The site on the cystatin-A5-like protein from Poecilia posed a mixed chemical problem. Acidic side chains and histidines lay beside a nonpolar stretch ending in aspartate, so an antibody had to accommodate charge, exposed backbone and hydrophobic surface close together.

Target sequence: MGFPGGEHYATKEIQEICDQVKTKVEEMTGRNLEEFKAFVYRELKNSVSTTYQVKVYVGGTEYFHVLIHQTASETGEVKITVEHVEQHHEKDDVIIPVD

Starting antibody Fv: VH: QVQLVQSGAEVKKPGSSVKVSCKASGGTLSGRSIGWVRQAPGQGLEWVGSVYRRARFINYARKFQGRVTITADKSSNIAYMELTSLRFEDTAVYYCARIRRGARTKENRNPGPIMDVWGQGTTVTVSS VL: QSALTQPPSASGSPGQSVTISCTGTYNLIENYNFVSWYQQHAGKVPKLMIFEVSKRPSGVPDRFSGSKSGNTASLTVSGLQAEDEADYYCSSIDYDTFRWVFGGGTKLTVL

Predicted complex (target, then binder):
């Protein structure tokens, strides 16, 4: 079961997800982020969850790769968590979905 | 030293299924990715599929889509590969391998994935 | 019929150098550094020899080297020794689908 395509340009919907997790990413990294703009992402979907890997512009020449899990409960409530953040990437560093 | 130890050889009839296990020894597979690669007699290495635990996805080679299921217990040191509707040409040695990335450094901020530790292989023979 | 093409065989005498090619596509080789090389002696499990095109794991002799040019990756074995006789496989990853690809393999004979 493969996941859809390669990297896609971020949409308004992806930016909204990033905005929801910005404070958590700041906590995890100890950073004060004046820029947090989604650039590209990969989407990985299974029957119970969606995983987003988002390349996020954070200022200067620096990008973060942010791994975000989105799950829906049986009641339809959506939970969004940040699994992992990789700092100190450059624009052309491709997103790699491996530990 | 992590070692991958696989289940024993299997002899199966056409149309049946096989489930091969892959267990870490001297360490853990928790949070690790596992690939499955097979080799038919006298043939080359062929990727079957992989599980990527942190990213929470599973990927299969197109030719196995619909016949293979790769699983890993979320808390265990064991991964599995199950192949169904066995055919004569599925006779092969089936390997598991740990997939990982090297450490990120200033010189290599985006290391690529590798298969660095291989199991001993499990011979599956499909014979009538 | 792999998307990574290797010659089926290669040979050299002790002390010589042999280069094994692995030809693929822009998305398999040129645009990314995902190429690995594996050595497999008869009846043994594969062993990682080169990763990220040109890097050696600890314990692999420096007479094994890797490179790429365009869509072709190369493994060079210099100072050829009898124990280098084995099958050699390149591998890469299709970034768009994240599917692994192995070359068809090259049987290296030491004469």
């Amino acid at each position: 079961m493969g996941f859809p395509g390669g990297e896609h340009y971020a949409t308004k919907e992806i930016q909204e997800i990033c905005d929801q997790v910005k404070t958590k990413v700041e906590e995890m990294t100890g950073r004060n982020l004046e820029e947090f703009k989604a650039f590209v992402y990969r989407e990985l979907k299974n029957s119970v969850s969606t995983t987003y890997q988002v390349k996020v512009y954070v200022g200067g020449t620096e990008y973060f790769h942010v791994l975000i899990h989105q799950t829906a409960s049986e009641t339809g409530e959506v939970k969004i968590t940040v699994e992992h953040v990789e700092q100190h990437h450059e624009k052309d560093d491709v997103i790699i979905p491996v530990d | 030293q992590v070692q991958l130890v696989q289940s024993g050889a299997e002899v199966k009839k056409p149309g049946s299924s096989v489930k091969v296990s892959c267990k870490a020894s001297g360490g853990t597979l928790s949070g690790r990715s596992i690939g499955w690669v097979r080799q038919a007699p006298g043939q080359g290495l062929e990727w079957v599929g992989s599980v990527y635990r942190r990213a929470r996805f599973i990927n299969y080679a197109r030719k196995f889509q619909g016949r293979v299921t790769i699983t890993a217990d979320k808390s265990s040191n064991i991964a599995y590969m199950e192949l169904t509707s066995l055919r004569f040409e599925d006779t092969a040695v089936y390997y598991c391998a740990r997939i990982r990335r090297g450490a990120r450094t200033k010189e290599n901020r985006n290391p690529g994935p590798i298969m660095d530790v291989w199991g001993q292989g499990t011979t599956v023979t499909v014979s009538s | 019929q792999s998307a990574l093409t290797q010659p089926p065989s290669a040979s050299g005498s002790p002390g010589q150098s042999v280069t094994i090619s692995c030809t693929g596509t822009y998305n398999l080789i040129e645009n990314y550094n995902f190429v690995s090389w594996y050595q497999q002696h008869a009846g043994k499990v594969p062993k990682l020899m080169i990763f990220e095109v040109s890097k050696r794991p600890s314990g692999v002799p420096d007479r094994f080297s890797g490179s790429k040019s365009g869509n072709t990756a190369s493994l060079t074995v210099s100072g050829l020794q009898a124990e280098d006789e084995a099958d050699y496989y390149c591998s890469s990853i299709d970034y768009d689908t994240f599917r692994w690809v192995f070359g068809g393999g090259t049987k290296l004979t030491v004469l």

All structures and binding outcomes here came from computation, and none was measured. H: and L: mark the antibody's heavy and light chains, each numbered sequentially, and unprefixed residues belong to the target.

In the starting design, the second heavy-chain loop met the target's strands and its Pro97 to Asp99 tail. The third directed arginines toward Glu86 and Glu90, while light-chain aromatics covered Val94 to Val98. Each variant was built on and compared with the best design so far, the incumbent.

Variant 1 combined H:Ala55Thr, H:Phe57Tyr, H:Asn59Asp and L:Tyr95Phe, and was predicted to bind more tightly. H:Thr55 traded alanine's backbone bond to Thr51 for hydrogen bonds to the Pro97 and Asp99 backbone, and H:Arg54 gained a backbone bond to Asp99. H:Tyr57 bonded to the Phe3 backbone, whereas L:Phe95 gave up bonds to Glu7, Arg42 and Ile95. Firmer anchoring of the tail may have outweighed those losses. All four substitutions were carried forward.

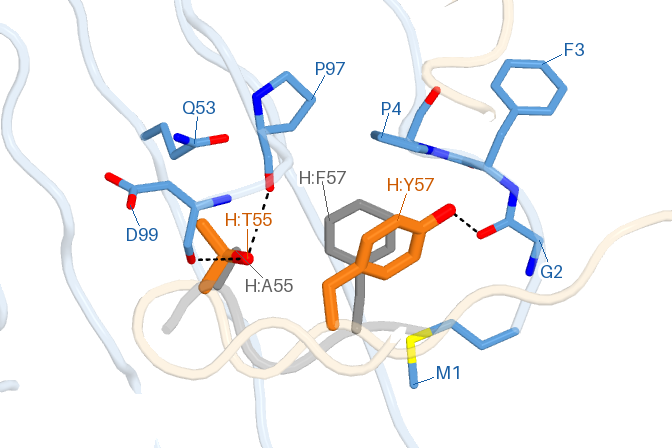
H:Ala55Thr and H:Phe57Tyr near Phe3, Pro97 and Asp99, with old side chains gray, new ones orange and target residues blue. The close-ups each come from a single predicted structure, whose polar contacts are dashed; the description keeps to bonds found in a majority of the models.

Variant 2, with H:Tyr57Phe, H:Asn110Gln, L:Asp96Phe and L:Phe98Arg, was far less likely to bind, by the model. No reliable pose emerged. L:Phe98 had lain against Arg42, Pro97 and Val98, where another positive charge would plausibly be unwelcome.

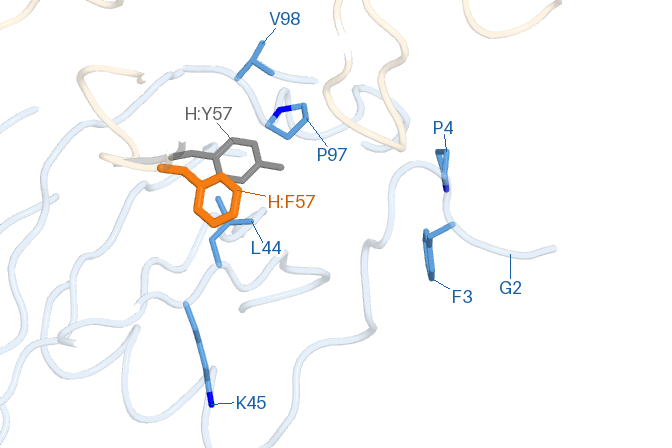
H:Tyr57Phe beside Phe3, Pro4 and Leu44.

In variant 3, H:Ser33Arg, H:Asp59Val, H:Arg104Lys and L:Asp96Tyr sent computed binding sharply down. The complex could not be placed with confidence, leaving the cause open. Lysine may have been unable to reproduce the way H:Arg104 spanned Glu86, Gln87 and His89.

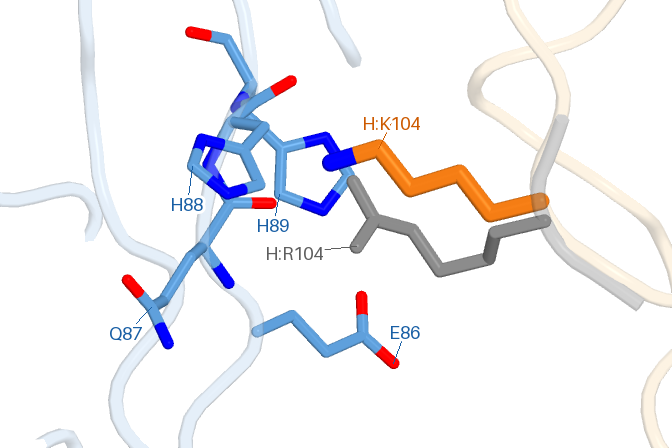
H:Arg104Lys overlaid on the incumbent's pose, near Glu86, Gln87 and His89.

Variant 4 carried H:Tyr52Val, H:Tyr57Val, L:Asp96Ile and L:Phe98Trp, and was predicted to bind much more weakly. H:Val57 retained only Leu44, while L:Trp98 extended onto Val94 and Ile96. That broader coverage apparently could not offset other changes, including lost bonds from H:Arg54 and H:Thr55 to the tail's backbone.

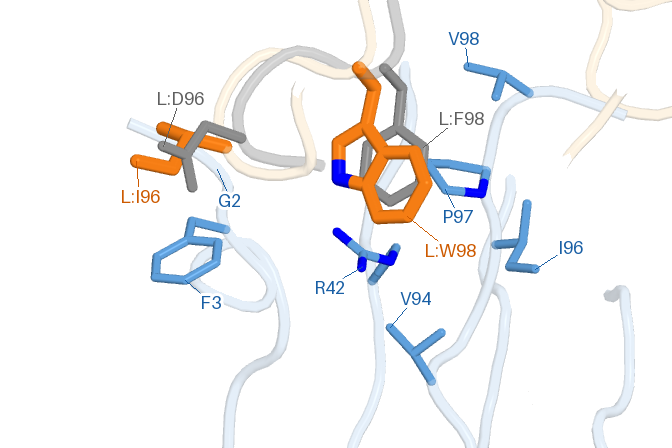
L:Phe98Trp and L:Asp96Ile with Phe3, Arg42, Ile96 and Pro97.

Variant 5 introduced H:Tyr52Phe, H:Pro111Leu, L:Phe95Met and L:Thr97Val, a set predicted to diminish binding greatly. H:Phe52 no longer held Val98, L:Met95 only grazed Val94, and H:Arg54 lost its salt bridge and backbone bond to Asp99. The tyrosine hydroxyl may have helped position the loop, although it had made no hydrogen bond to the target.

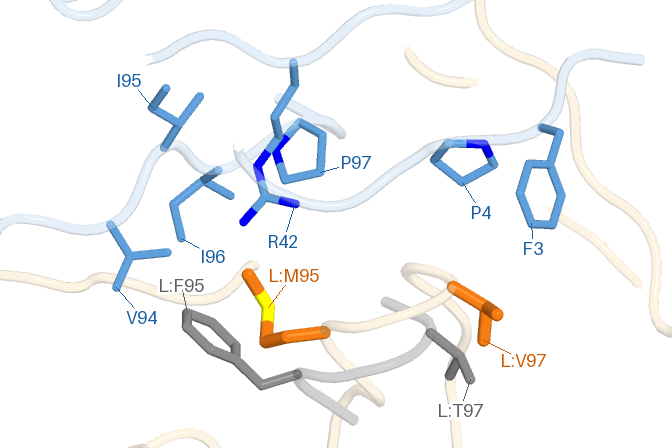
L:Phe95Met and L:Thr97Val near Pro4, Arg42 and Val94.

With H:Tyr52Ser, H:Tyr57Leu, H:Asn110Arg and L:Tyr32Phe in variant 6, computed binding fell steeply. There was no dependable structure to interpret. Serine removed the ring that had covered Val98, and arginine may have been too long to preserve the bond from H:Asn110 to the Val94 backbone.

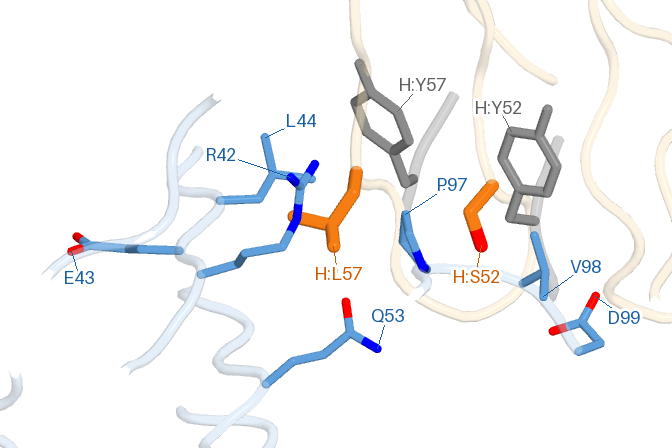
H:Tyr57Leu and H:Tyr52Ser beside Leu44, Pro97 and Val98.

Variant 7 combined H:Arg56His, H:Tyr57Met, L:Tyr32Leu and L:Asp96Met, which together were predicted to boost binding. H:His56 stayed against His69 without arginine's hydrogen bond, and H:Met57 settled on Pro97, giving up tyrosine's contacts, including those with the N-terminus. L:Leu32 kept Val94 covered, while L:Met96 rested on Pro4 where aspartate had only brushed Phe3. Flexible nonpolar side chains may have suited these proline rings, though no substitution was isolated. This variant became the incumbent.

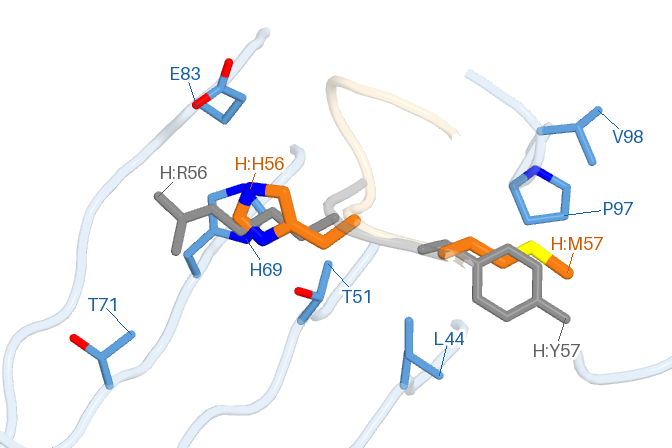
H:Tyr57Met and H:Arg56His with Leu44, His69 and Pro97.

Variant 8, comprising H:Arg54Gln, H:Arg101Met, H:Arg104Lys and H:Asn110Asp, was much less likely to bind, by the model. Its pose was uncertain. The replaced arginines had formed salt bridges with Asp99 or Glu86, so removing positive charge while adding a carboxylate probably spoiled the match to this acidic surface.

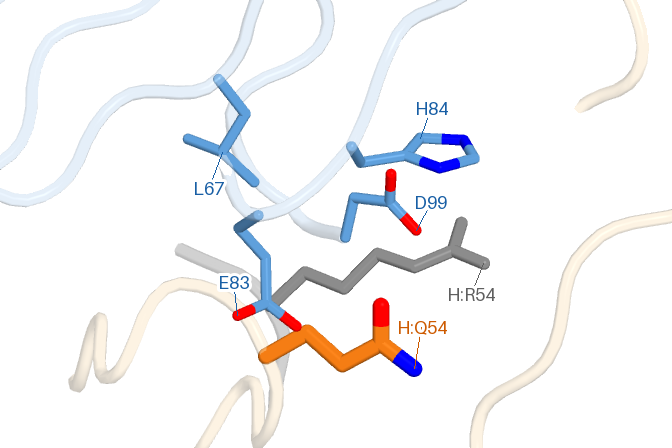
H:Arg54Gln overlaid on the incumbent's pose, near Glu83, His84 and Asp99.

In variant 9, H:Met57Leu, H:Pro113Leu, L:Leu32Tyr and L:Ile93Phe were predicted to weaken binding severely. The pose moved: H:Leu113 met Ile96 in place of Val98, H:Tyr52 slid from Val98 to Pro97, and L:Phe93 also reached Pro97. Added bulk around Val98 may have displaced the tail.

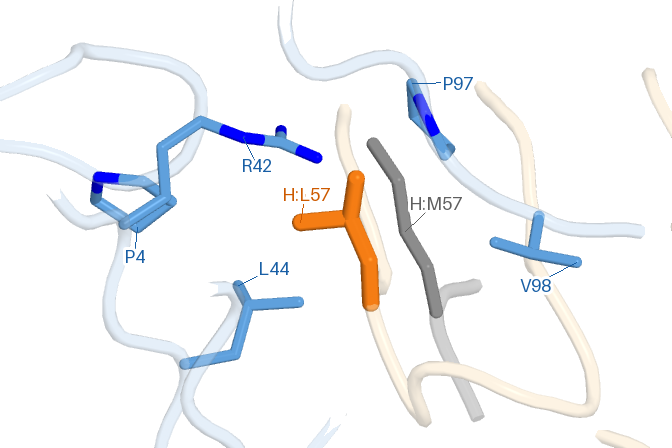
H:Met57Leu beside Leu44, Pro97 and Val98.

Variant 10 restored starting residues through H:Thr55Ala, H:His56Arg, H:Asp59Asn and L:Phe95Tyr, and computed binding dropped far below the incumbent's. H:Ala55 kept a backbone bond to Asp99 but lost Leu67 and Pro97, and the salt bridge from H:Arg101 to Asp99 disappeared. A new bridge from H:Arg56 to Glu83 apparently did not compensate.

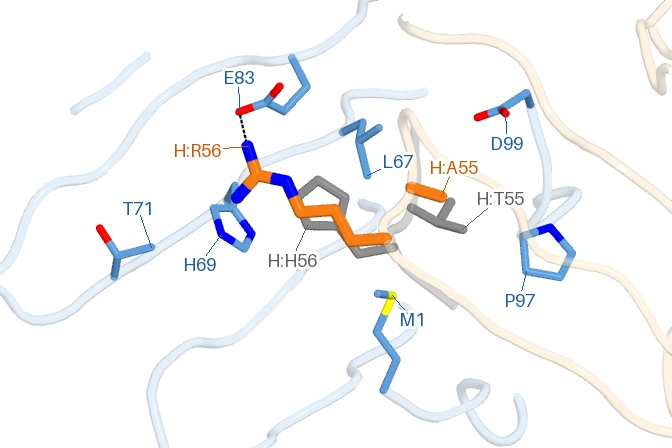
H:Thr55Ala and H:His56Arg with His69, Glu83, Pro97 and Asp99.

Variant 11 carried H:His56Arg, L:Glu30Gly, L:Leu32Tyr and L:Met96Asp, and was predicted to bind far more weakly. H:Arg56 regained its hydrogen bond to His69, but L:Asp96 only skimmed the N-terminal loop where methionine had covered Pro4. H:Arg54 and H:Thr55 also lost bonds to the Asp99 backbone, suggesting a looser hold on both ends of the target.

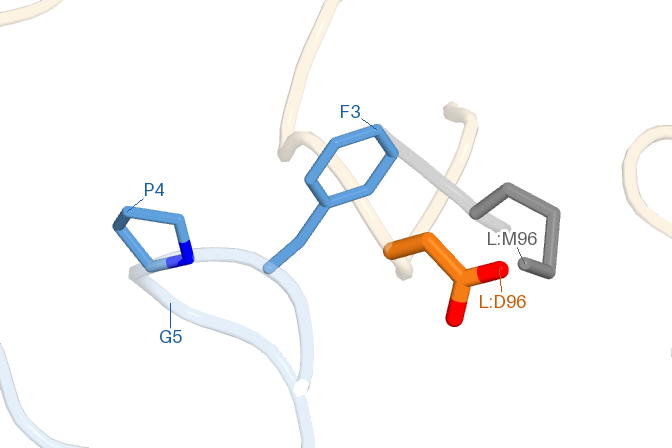
L:Met96Asp near Phe3, Pro4 and Gly5.

H:Tyr52Phe, H:Arg53Pro, H:His56Gly and L:Phe95Tyr made variant 12 far less likely to bind, by the model. In an altered pose, H:Phe52 left Val98, H:Gly56 lost His69, and H:Arg54 let go of His84. Rigid proline and flexible glycine probably reshaped the loop between them.

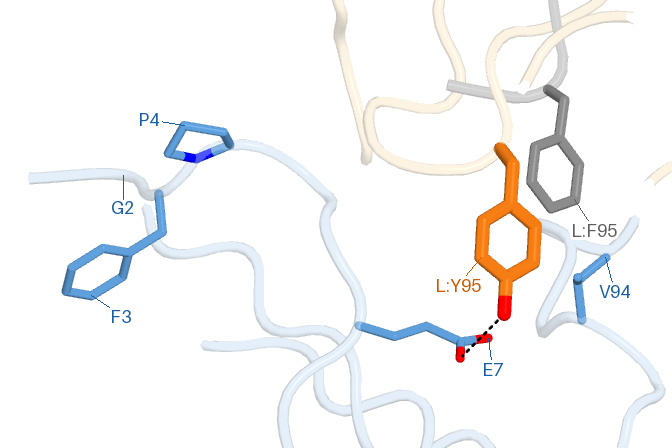
L:Phe95Tyr beside Pro4, Glu7 and Val94.

For variant 13, with H:Arg54Tyr, H:His56Asn, L:Asn31Met and L:Met96Tyr, computed binding went down sharply. H:Tyr54 preserved much of arginine's packing but lost His84 and both the salt bridge and backbone bond to Asp99. H:Asn56 made no lasting contact, and L:Tyr96 met Gly6 instead of Pro4. Packing alone seemed a poor replacement for arginine's polar interactions.

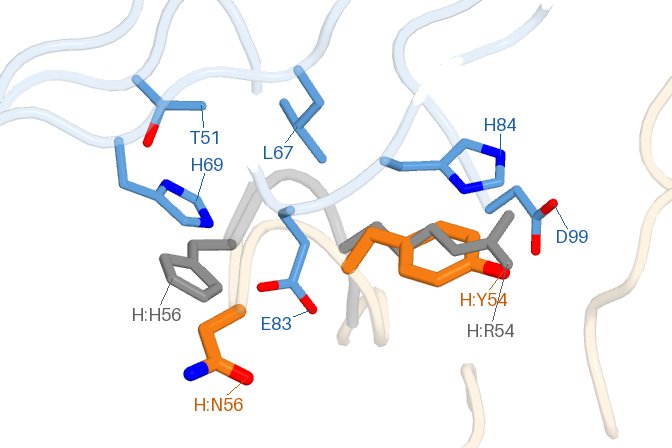
H:Arg54Tyr and H:His56Asn with His69, His84 and Asp99.

Variant 14 introduced H:Thr55Ala, H:His56Arg, H:Met57Leu and L:Phe95Tyr, which were predicted to diminish binding greatly. H:Ala55 bonded to Thr51 instead of the tail, and H:Arg101 lost its bridge to Asp99. H:Leu57 added Phe3 and Leu44, and H:Arg56 paired with Glu83, but these gains appeared to matter less than the tail's bonds.

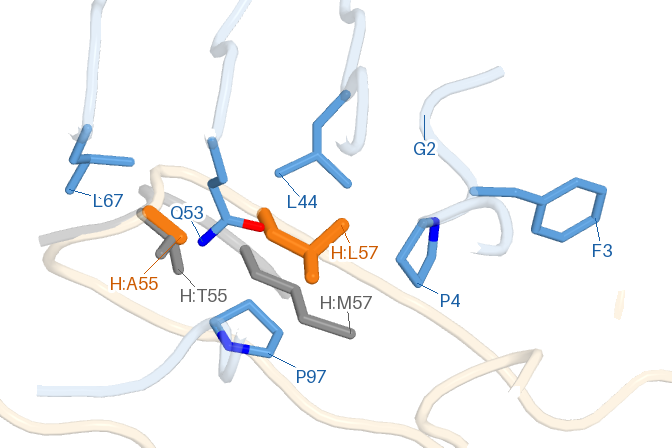
H:Thr55Ala and H:Met57Leu near Phe3, Leu44, Leu67 and Pro97.

Variant 15 combined H:Thr55Ala, H:Met57Phe, L:Phe34Trp and L:Phe95Tyr, and was predicted to bind more weakly. As the antibody repositioned, H:Ala55 again lacked threonine's bonds to the tail, and H:Phe57 left Pro97 for Phe3, Pro4 and Leu44. L:Trp34 kept Ile96 covered. Hydrogen bonds from L:Tyr95 to Glu7 and Arg42 may have softened the decline.

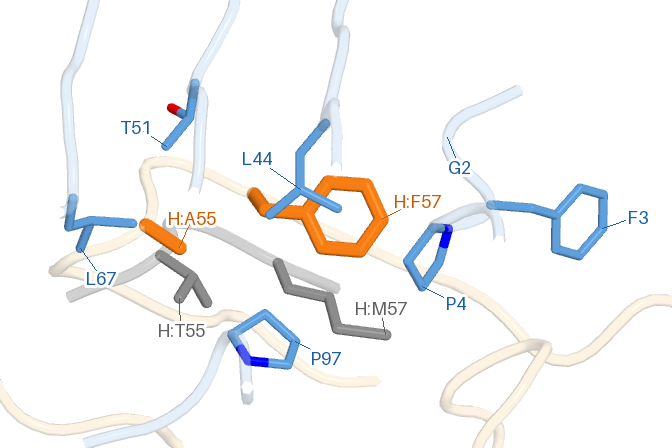
H:Thr55Ala and H:Met57Phe beside Phe3, Leu44, Thr51 and Pro97.

In variant 16, H:Thr55Trp, H:Arg104Ser, L:Phe95Leu and L:Phe98Met lowered computed binding by a wide margin. H:Trp55 lay against Gln53, Leu67 and Pro97 without threonine's hydrogen bonds, suggesting that bulk could not replace them. H:Ser104 kept only the bond to Gln87, while L:Leu95 lost Pro4 and L:Met98 lost Arg42 and Val98.

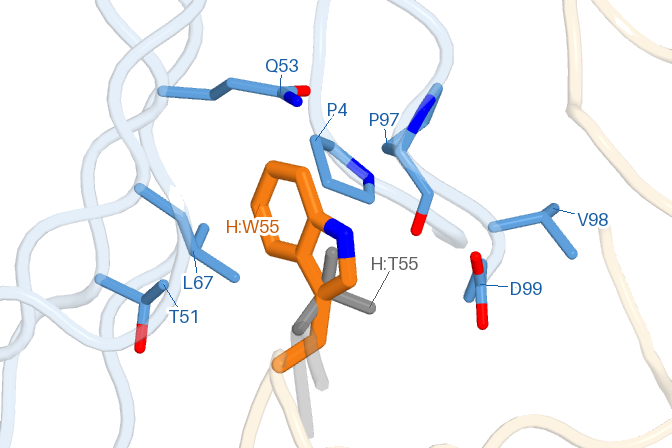
H:Thr55Trp with Gln53, Leu67, Pro97 and Asp99.

Variant 17, with H:Ser33Thr, H:Tyr52Leu, H:Arg104Lys and L:Met96Gly, was much less likely to bind, by the model. The pose changed, H:Leu52 merely brushed Val98, and L:Gly96 lost Pro4. H:Lys104 bonded to the Gln87 and His88 backbone but no longer paired with Glu86, so positive charge alone seemed insufficient there.

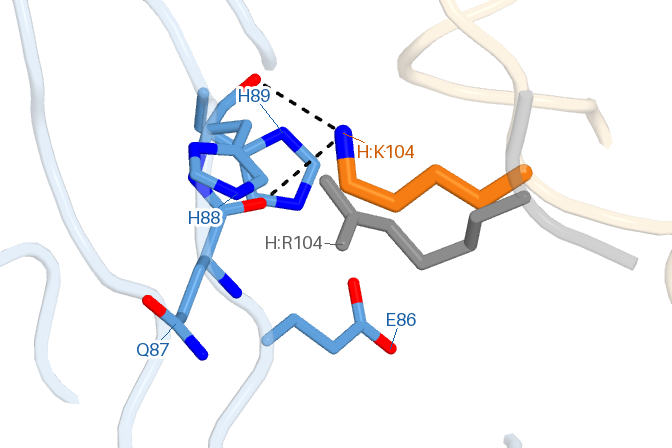
H:Arg104Lys beside Glu86, Gln87, His88 and His89.

Variant 18 carried H:Arg53Gly, H:Arg54Tyr, H:Arg104Lys and L:Phe98Ala, and was predicted to bind far more weakly. No trustworthy arrangement was found. Plausible causes included losing the charge of H:Arg54 beside Asp99 and the ring of L:Phe98 over the nonpolar tail.

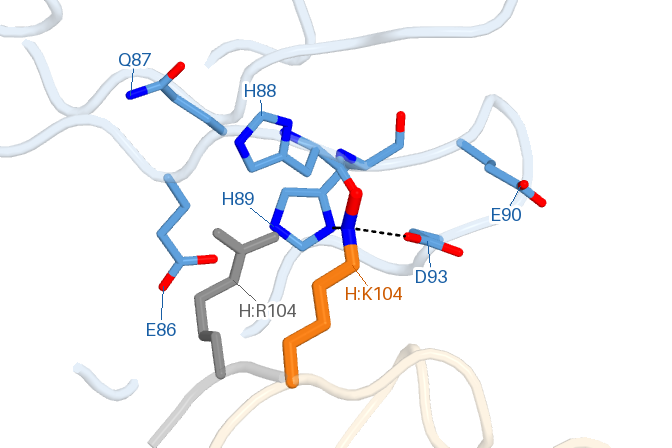
H:Arg104Lys near Glu86, His89, Glu90 and Asp93.

The best design overall was variant 7, predicted to bind much more tightly than the start. It carried H:Ala55Thr, H:Arg56His, H:Phe57Met, H:Asn59Asp, L:Tyr32Leu, L:Tyr95Phe and L:Asp96Met, and its interface was modelled with confidence.

Final antibody Fv: VH: QVQLVQSGAEVKKPGSSVKVSCKASGGTLSGRSIGWVRQAPGQGLEWVGSVYRRTHMIDYARKFQGRVTITADKSSNIAYMELTSLRFEDTAVYYCARIRRGARTKENRNPGPIMDVWGQGTTVTVSS VL: QSALTQPPSASGSPGQSVTISCTGTYNLIENLNFVSWYQQHAGKVPKLMIFEVSKRPSGVPDRFSGSKSGNTASLTVSGLQAEDEADYYCSSIDFMTFRWVFGGGTKLTVL

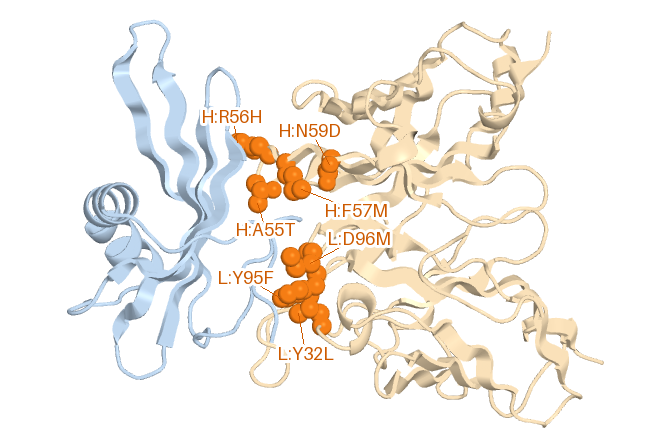
The whole final complex, with the target pale blue, the antibody pale orange and side chains differing from the start as orange spheres.

Overall, the predictions favored a binder that held the target's tail by its backbone, charge and nonpolar surface together. That meant a small hydrogen-bonding side chain at H:Thr55, and arginines facing the acids: H:Arg54 and H:Arg101 at Asp99, H:Arg101 and H:Arg104 at Glu86, and H:Arg109 at Glu90 and Asp93. Aromatic H:Tyr52, L:Phe34 and L:Phe98, with compact H:Pro113, covered Ile96 to Val98, while H:Asn110 bonded to the Val94 backbone. Around them, the predictions favored H:His56 against His69 and nonpolar H:Met57, L:Leu32, L:Phe95 and L:Met96 over Pro97, Val94 and Pro4.

The predictions disfavored variants that replaced the salt-bridging arginines, even with lysine, put alanine or tryptophan in place of H:Thr55, altered H:Tyr52 or L:Phe98, or gained contacts elsewhere at the expense of the bonds to Asp99. Because substitutions always came in groups, each single-position preference remained an inference.